Q: A phenylalanine on a strand near the end of the chain offers an aromatic ring at this site. The target is an EthD family reductase from a Dehalococcoidia bacterium, possibly just one domain of it, with this sequence: MIKVIGIFKKPATMNVEEFRAWMLETHAPLARKLPGQSKYVVSLTIGAPEQVPRYDCVGEIWFEDQSTLQKALESREMAEGLRDTQSHNVDVAIVFTEEHVIP

The starting design is a 73-residue minibinder: MTFEEAKEVLLKGVREVFADGDPEKVKEVEKGYDELKKLASSVEEALELLFDKLSDMGNAQIIIMGVLLRAKQ

This is the structural model for those sequences.
Amino acid sequence: MIKVIGIFKKPATMNVEEFRAWMLETHAPLARKLPGQSKYVVSLTIGAPEQVPRYDCVGEIWFEDQSTLQKALESREMAEGLRDTQSHNVDVAIVFTEEHVIP
Amino acid sequence: MTFEEAKEVLLKGVREVFADGDPEKVKEVEKGYDELKKLASSVEEALELLFDKLSDMGNAQIIIMGVLLRAKQ
């Protein structure tokens, strides 16, 4: 299984509620349209009340193999999602991983 | 895939994402590719080096990976 991990930091122009609304109501619905994904999970950071978290969200998308991943990366849906992220000045780090489940 | 074919695919993708809001990122990707192909022995190596170089541009890295996987076919 290939897992693509997005690590998000909200921009200074958004508060936490605006970032969470964007993530759940705009970004996640766009990301859900990516072809070939087998699972998609969005995890919002749980922070101490008076702390600014280093990262605000982790998104995880699973693909069965490299061919399926390639189709998703080259899709119109991917381009649309990337444009939306860029247009909101949301910072994202991307990691491509091979998943190993530890019993 | 040739170095020029890979460049065309790469910049088409980067322009589609960045040109309206952040055209300097398009220039950064193009400059990076042109510099790294001089050091690389293959299109795949140039794209791998570019991917690593642009670690602070996750959206660009997505596009680069798409081109890299196509080049490896």

How do the two meet?

A: That ring, the target's F96, forms a greasy patch with I94 and with L73, M78 and L82 on its helices. Polar residues such as E74, R83 and Q86 border it. The binder approaches mainly with helix 4, helped by the end of helix 1. Every structure and outcome here is computed, and none is measured. Changes are always in the binder, and each mutant is compared with the template, the best design so far.

Q: What happens with Q61→A and I62→V?

A: The mutant comes out behind in the prediction. The binder's I62 reaches the target's L73, M78, L82, I94 and F96, while valine, one carbon shorter, misses L73 and F96. Position 61 only grazes the target either way, so poorer filling of the patch is the likelier cause.

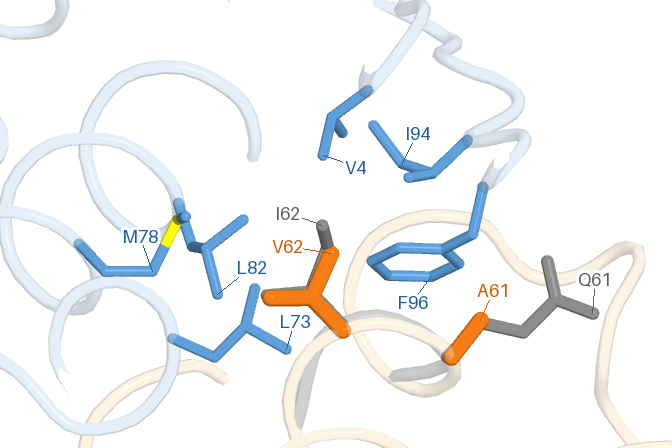
I62→V and Q61→A near the target's L73, L82, I94 and F96, with old side chains gray, new ones orange and target residues blue. Only one of the repeated predictions is pictured each time, with dashes for its possible hydrogen bonds; the description keeps to bonds found in a majority of the models.

Q: And G21→Y with D22→H, in the loop after helix 1?

A: That is a predicted gain, and it becomes the template. Glycine makes no lasting contact, whereas tyrosine lies against the target's R83, Q86 and S87, whose side chains offer a ring some surface to cover. Histidine adds hydrogen bonds to the target's N89 and Q86 backbone, where aspartate only brushes Q86. Either change could be responsible.

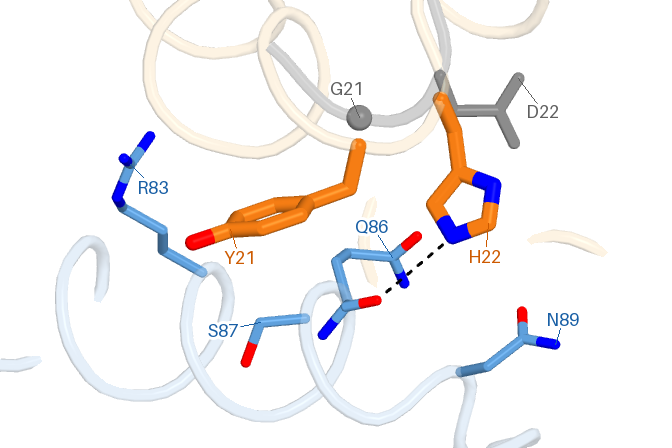
G21→Y and D22→H beside the target's R83, Q86, S87 and N89.

Q: How do E16→R and F18→D fare in helix 1?

A: The prediction is about level, so the template stays. Arginine keeps glutamate's contact with the target's A79 and its main-chain hydrogen bond to R83. Aspartate touches the target's Q86 as phenylalanine does and adds a hydrogen bond. This edge seems to accept either charge at 16 and a polar group at 18.

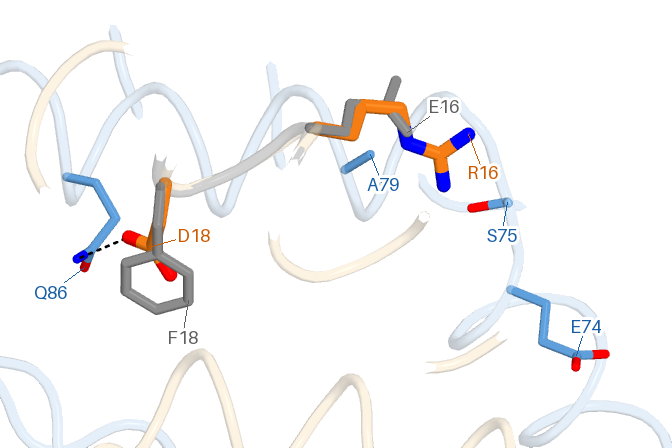
E16→R and F18→D with the target's A79 and Q86.

Q: What about E16→A with H22→D?

A: There is no real predicted difference, and neither is kept. Alanine gives up the target's A79 but still bonds to R83 through its backbone. Aspartate loses all of histidine's contacts, while the binder's Y21 and N59 gain hydrogen bonds to the target's R83 and T85. Histidine's bonds look dispensable.

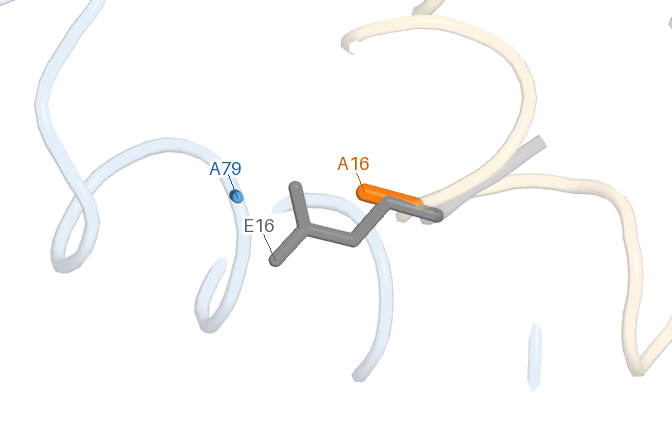
E16→A beside the target's A79.

Q: Suppose M57→D is paired with M65→K?

A: They draw even in the prediction, leaving the template as it is. Position 57, in the loop before helix 4, goes from no steady contact to grazing the target's V92. Lysine at 65 rests on the target's L73 and F96 just as methionine does, probably because its long carbon stem can stand in for a hydrophobic side chain.

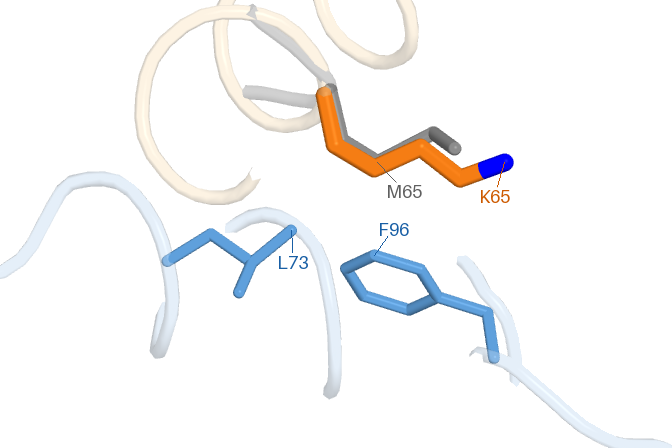
M65→K next to the target's L73 and F96.

Q: Do V17→I and L69→V make a difference?

A: They bring a large predicted loss. Isoleucine extends position 17's contacts from the target's L82 to A79 and R83. Valine at 69 keeps the target's Q66 and Q70 but no longer reaches the target's own L69, and the binder's I62 loses L73 and F96. Crowding at 17 or a shorter, beta-branched residue in helix 4 could each unsettle the fit.

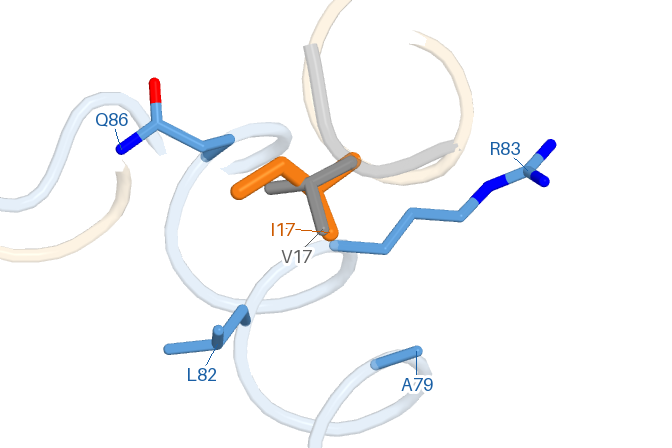
V17→I among the target's A79, L82, R83 and Q86.

Q: Where does E16→R land when combined with G58→A?

A: Behind the template in the prediction. Arginine adds a hydrogen bond to the target's S75 backbone. At the start of helix 4, alanine presses on the target's V92, A93 and I94, where glycine only skims the strand, and the binder's Y21 loses contact with R83. Since E16→R also appears in a level mutant, suspicion falls on the added methyl group.

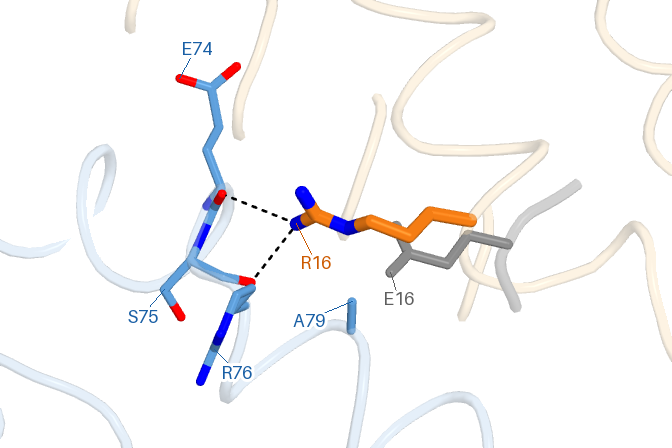
E16→R near the target's E74, S75, R76 and A79.

Q: What comes of Y21→F and L69→A?

A: The result is a predicted loss. Phenylalanine covers the same target residues as tyrosine, R83, Q86 and S87. Alanine, however, keeps only the target's Q70 out of leucine's three partners, and the binder's I62 again loses L73 and F96. Together with the valine mutant, this suggests that position 69 needs leucine's reach.

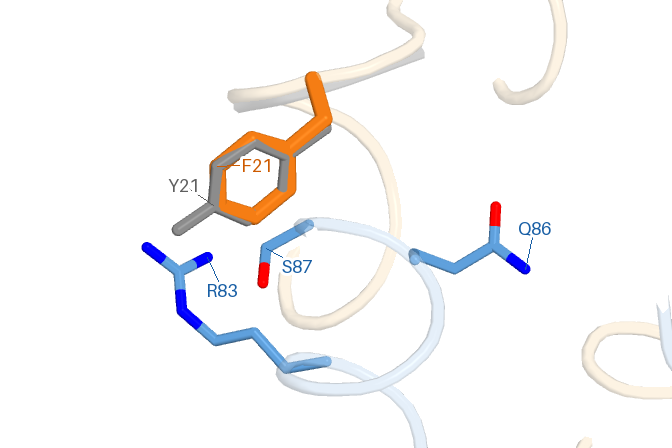
Y21→F against the target's R83, Q86 and S87.

Q: How about V17→Q with I62→V?

A: This mutant comes out far behind in the prediction. Glutamine still meets the target's L82, but sets a polar amide against a greasy side chain. Valine at 62 once more falls short of the target's L73 and F96. Both changes plausibly weaken the hydrophobic center, and new hydrogen bonds from the binder's N59 do not make up for it.

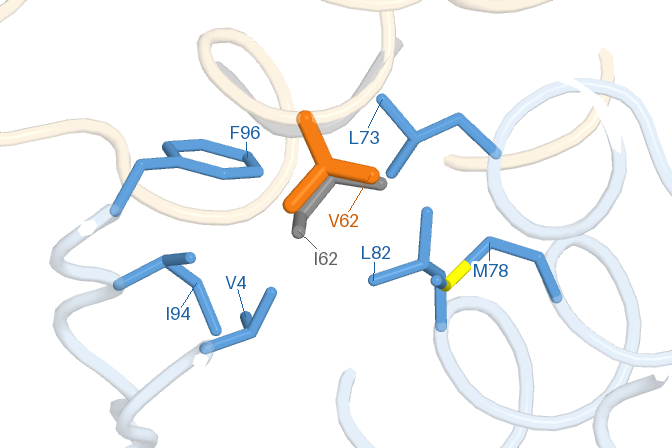
I62→V facing the target's L73, M78, L82, I94 and F96.

Q: What do the loop changes D20→T and D56→F do?

A: The predicted loss is large. Threonine lacks the charge for aspartate's salt bridge to the target's R83, and the binder's Y21 also comes away from that arginine. Phenylalanine turns a position with no steady contact into one touching the target's K9, Y55, D91, V92 and A93. That extra surface may not repay the lost charge pair, or the ring may itself be in the way.

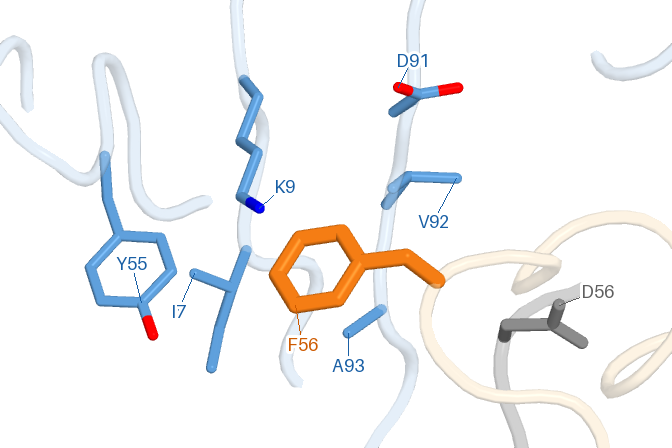
D56→F near the target's K9, Y55, D91, V92 and A93.

Q: And if H22→F comes with R70→A?

A: The prediction puts it far behind. Phenylalanine touches the target's Q86 and N89 but cannot form histidine's hydrogen bonds. Alanine removes the salt bridge from the binder's R70, late in helix 4, to the target's E74. An earlier mutant stays level without histidine's bonds, so the missing bridge is the stronger suspect.

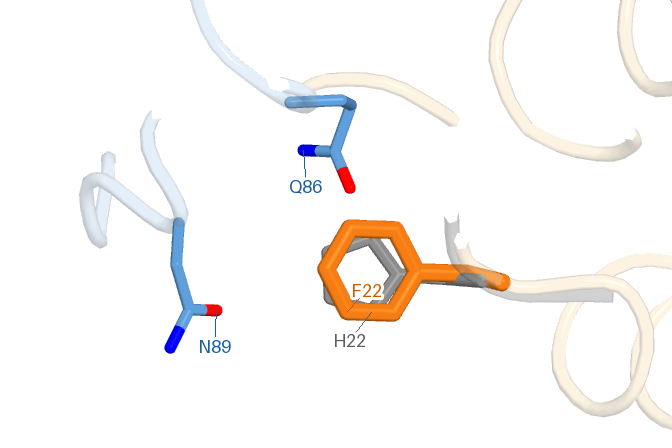
H22→F beside the target's Q86 and N89.

Q: What is the outcome for Y21→R and N59→R?

A: A large loss is predicted. Arginine at 21 keeps the target's Q86 and S87 but leaves R83, and the binder's D20 loses its salt bridge there, though E16 forms one. Arginine at 59 stretches beyond asparagine's contact with the target's L82 to T85, Q86 and the V90 backbone. Two new positive charges in the neighborhood of R83 may be unwelcome.

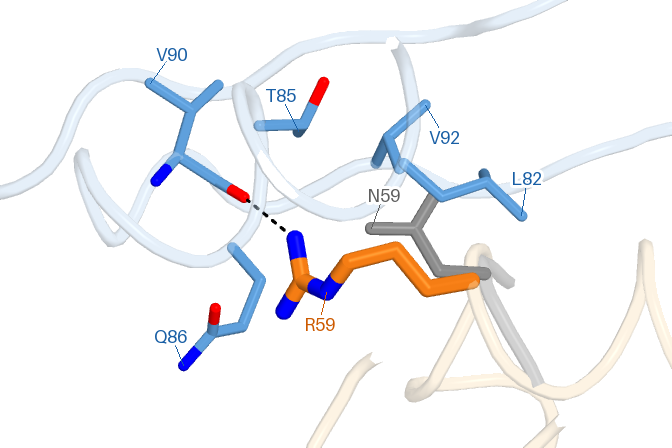
N59→R among the target's L82, T85, Q86, V90 and V92.

Q: How does H22→D do alongside M57→S?

A: It comes out ahead in the prediction, and both changes enter the template. Aspartate gives up histidine's hydrogen bonds, and neither methionine nor serine at 57 has a steady partner. The binder's N59 gains a hydrogen bond to the target's Q86 and its R70 settles against E74, yet its I62 loses L73 and F96. The contacts do not clearly explain the gain.

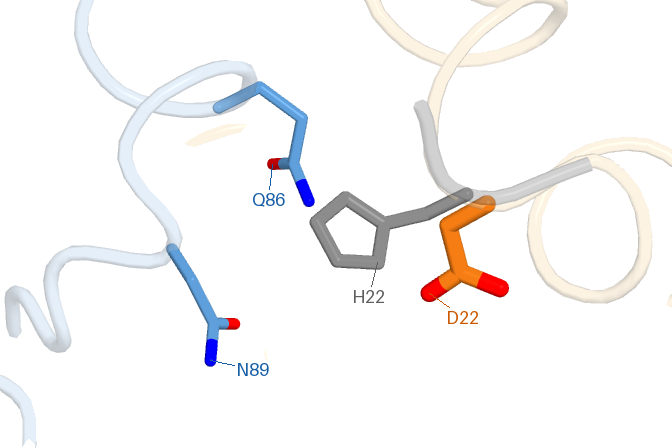
H22→D near the target's Q86 and N89.

Q: What follows from F18→L and R70→Y?

A: A predicted loss follows. Leucine preserves phenylalanine's contact with the target's Q86. Tyrosine only brushes the target's Q70 and E74, so the salt bridge is gone. As with alanine, a neutral side chain seems a poor substitute opposite that glutamate.

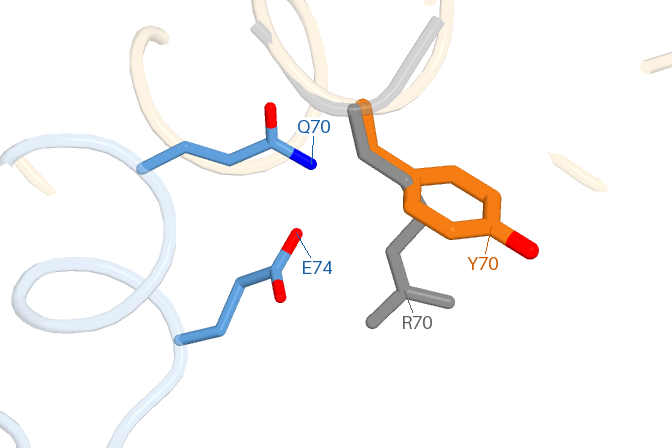
R70→Y opposite the target's Q70 and E74.

Q: And F51→Q together with R70→L?

A: The pair falls behind in the prediction. In helix 3, glutamine abandons phenylalanine's ring-to-ring contact with the target's F96. Leucine cannot replace arginine's charge pairing with the target's E74. Each removes a chemically well-matched partner, and their shares cannot be separated.

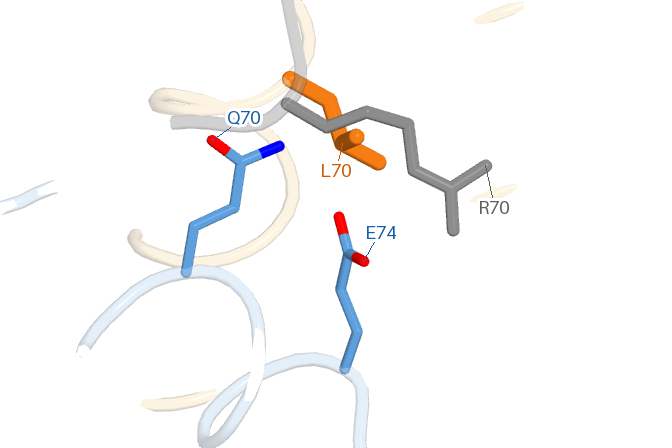
R70→L near the target's Q70 and E74.

Q: What does D22→H give with G58→A?

A: It gives a predicted loss, even though histidine regains hydrogen bonds to the target's Q86 and N89. In this template the binder's G58 makes a backbone-to-backbone hydrogen bond with the target's V92. Alanine replaces it with contacts on V92, A93 and I94, perhaps holding the helix off the strand. Histidine may contribute too, since it undoes part of the latest gain.

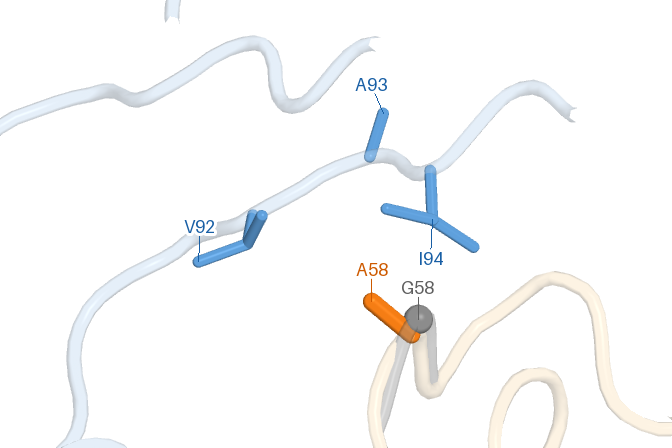
G58→A beside the target's V92, A93 and I94.

Q: How do G58→D and G66→K turn out?

A: They land far behind in the prediction. Aspartate trades the bond with the target's V92 for one to the I94 backbone. Lysine leans on the target's L73 and E74, which glycine hardly reaches. Meanwhile the binder's F51, M65 and L69 each lose a hydrophobic partner, as though the new side chains wedge helix 4 out of place.

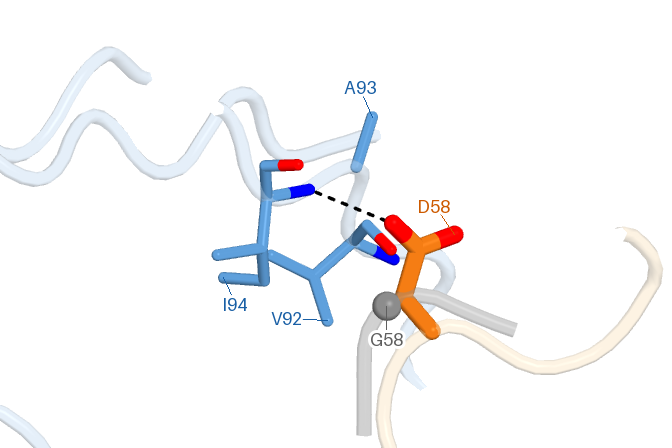
G58→D next to the target's V92, A93 and I94.

Q: What about G58→L with R70→K?

A: That is a large predicted loss, and the model finds no reliable placement for the binder, so there are no new contacts to read. Lysine retains arginine's charge, whereas leucine puts bulk where glycine's backbone meets the target's V92. Position 58 is therefore the more plausible cause.

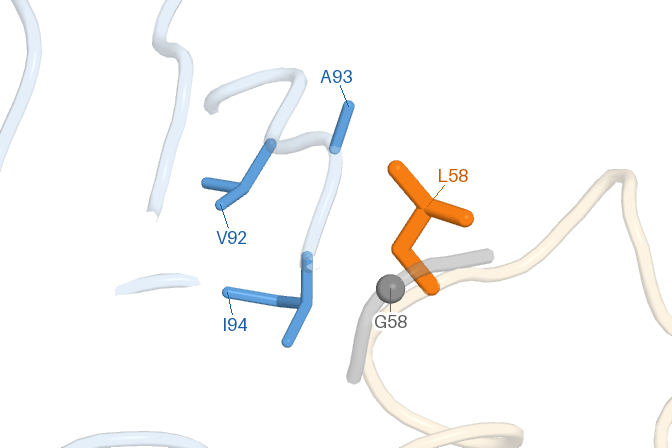
G58→L with the target's V92, A93 and I94.

Q: Which design is best overall?

A: The template carrying G21→Y and M57→S, with position 22 back at its original aspartate. It comes out far ahead of the start in the prediction, with a confidently modelled interface. Its sequence is: MTFEEAKEVLLKGVREVFADYDPEKVKEVEKGYDELKKLASSVEEALELLFDKLSDSGNAQIIIMGVLLRAKQ

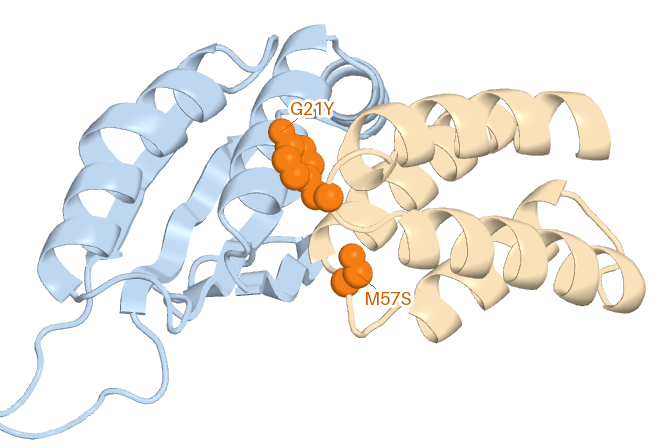
The whole final complex, with the target pale blue, the binder pale orange and side chains that differ from the start as orange spheres.

Q: So what does this target want from a binder?

A: Changes come in pairs, so single-position lessons are inferences. The predictions favor a hydrophobic center: the binder's V17, I62 and I63 around the target's L82, its F51 and M65 on F96, and a full-length leucine at 69. They favor glycine at 58, whose backbone can then reach the target's V92, and a small or absent side chain at 66. At the rim, they favor a ring at 21 over the target's R83, Q86 and S87, a modest polar residue at 59, and two salt bridges, from the binder's D20 to R83 and from its R70 to E74.

The binder's positions 16 and 18 look tolerant, and 65 accepts lysine. What the predictions discourage is shortening 62 or 69, replacing valine at 17, adding a side chain at 58, placing arginines at 21 and 59, or removing the charge from either salt bridge.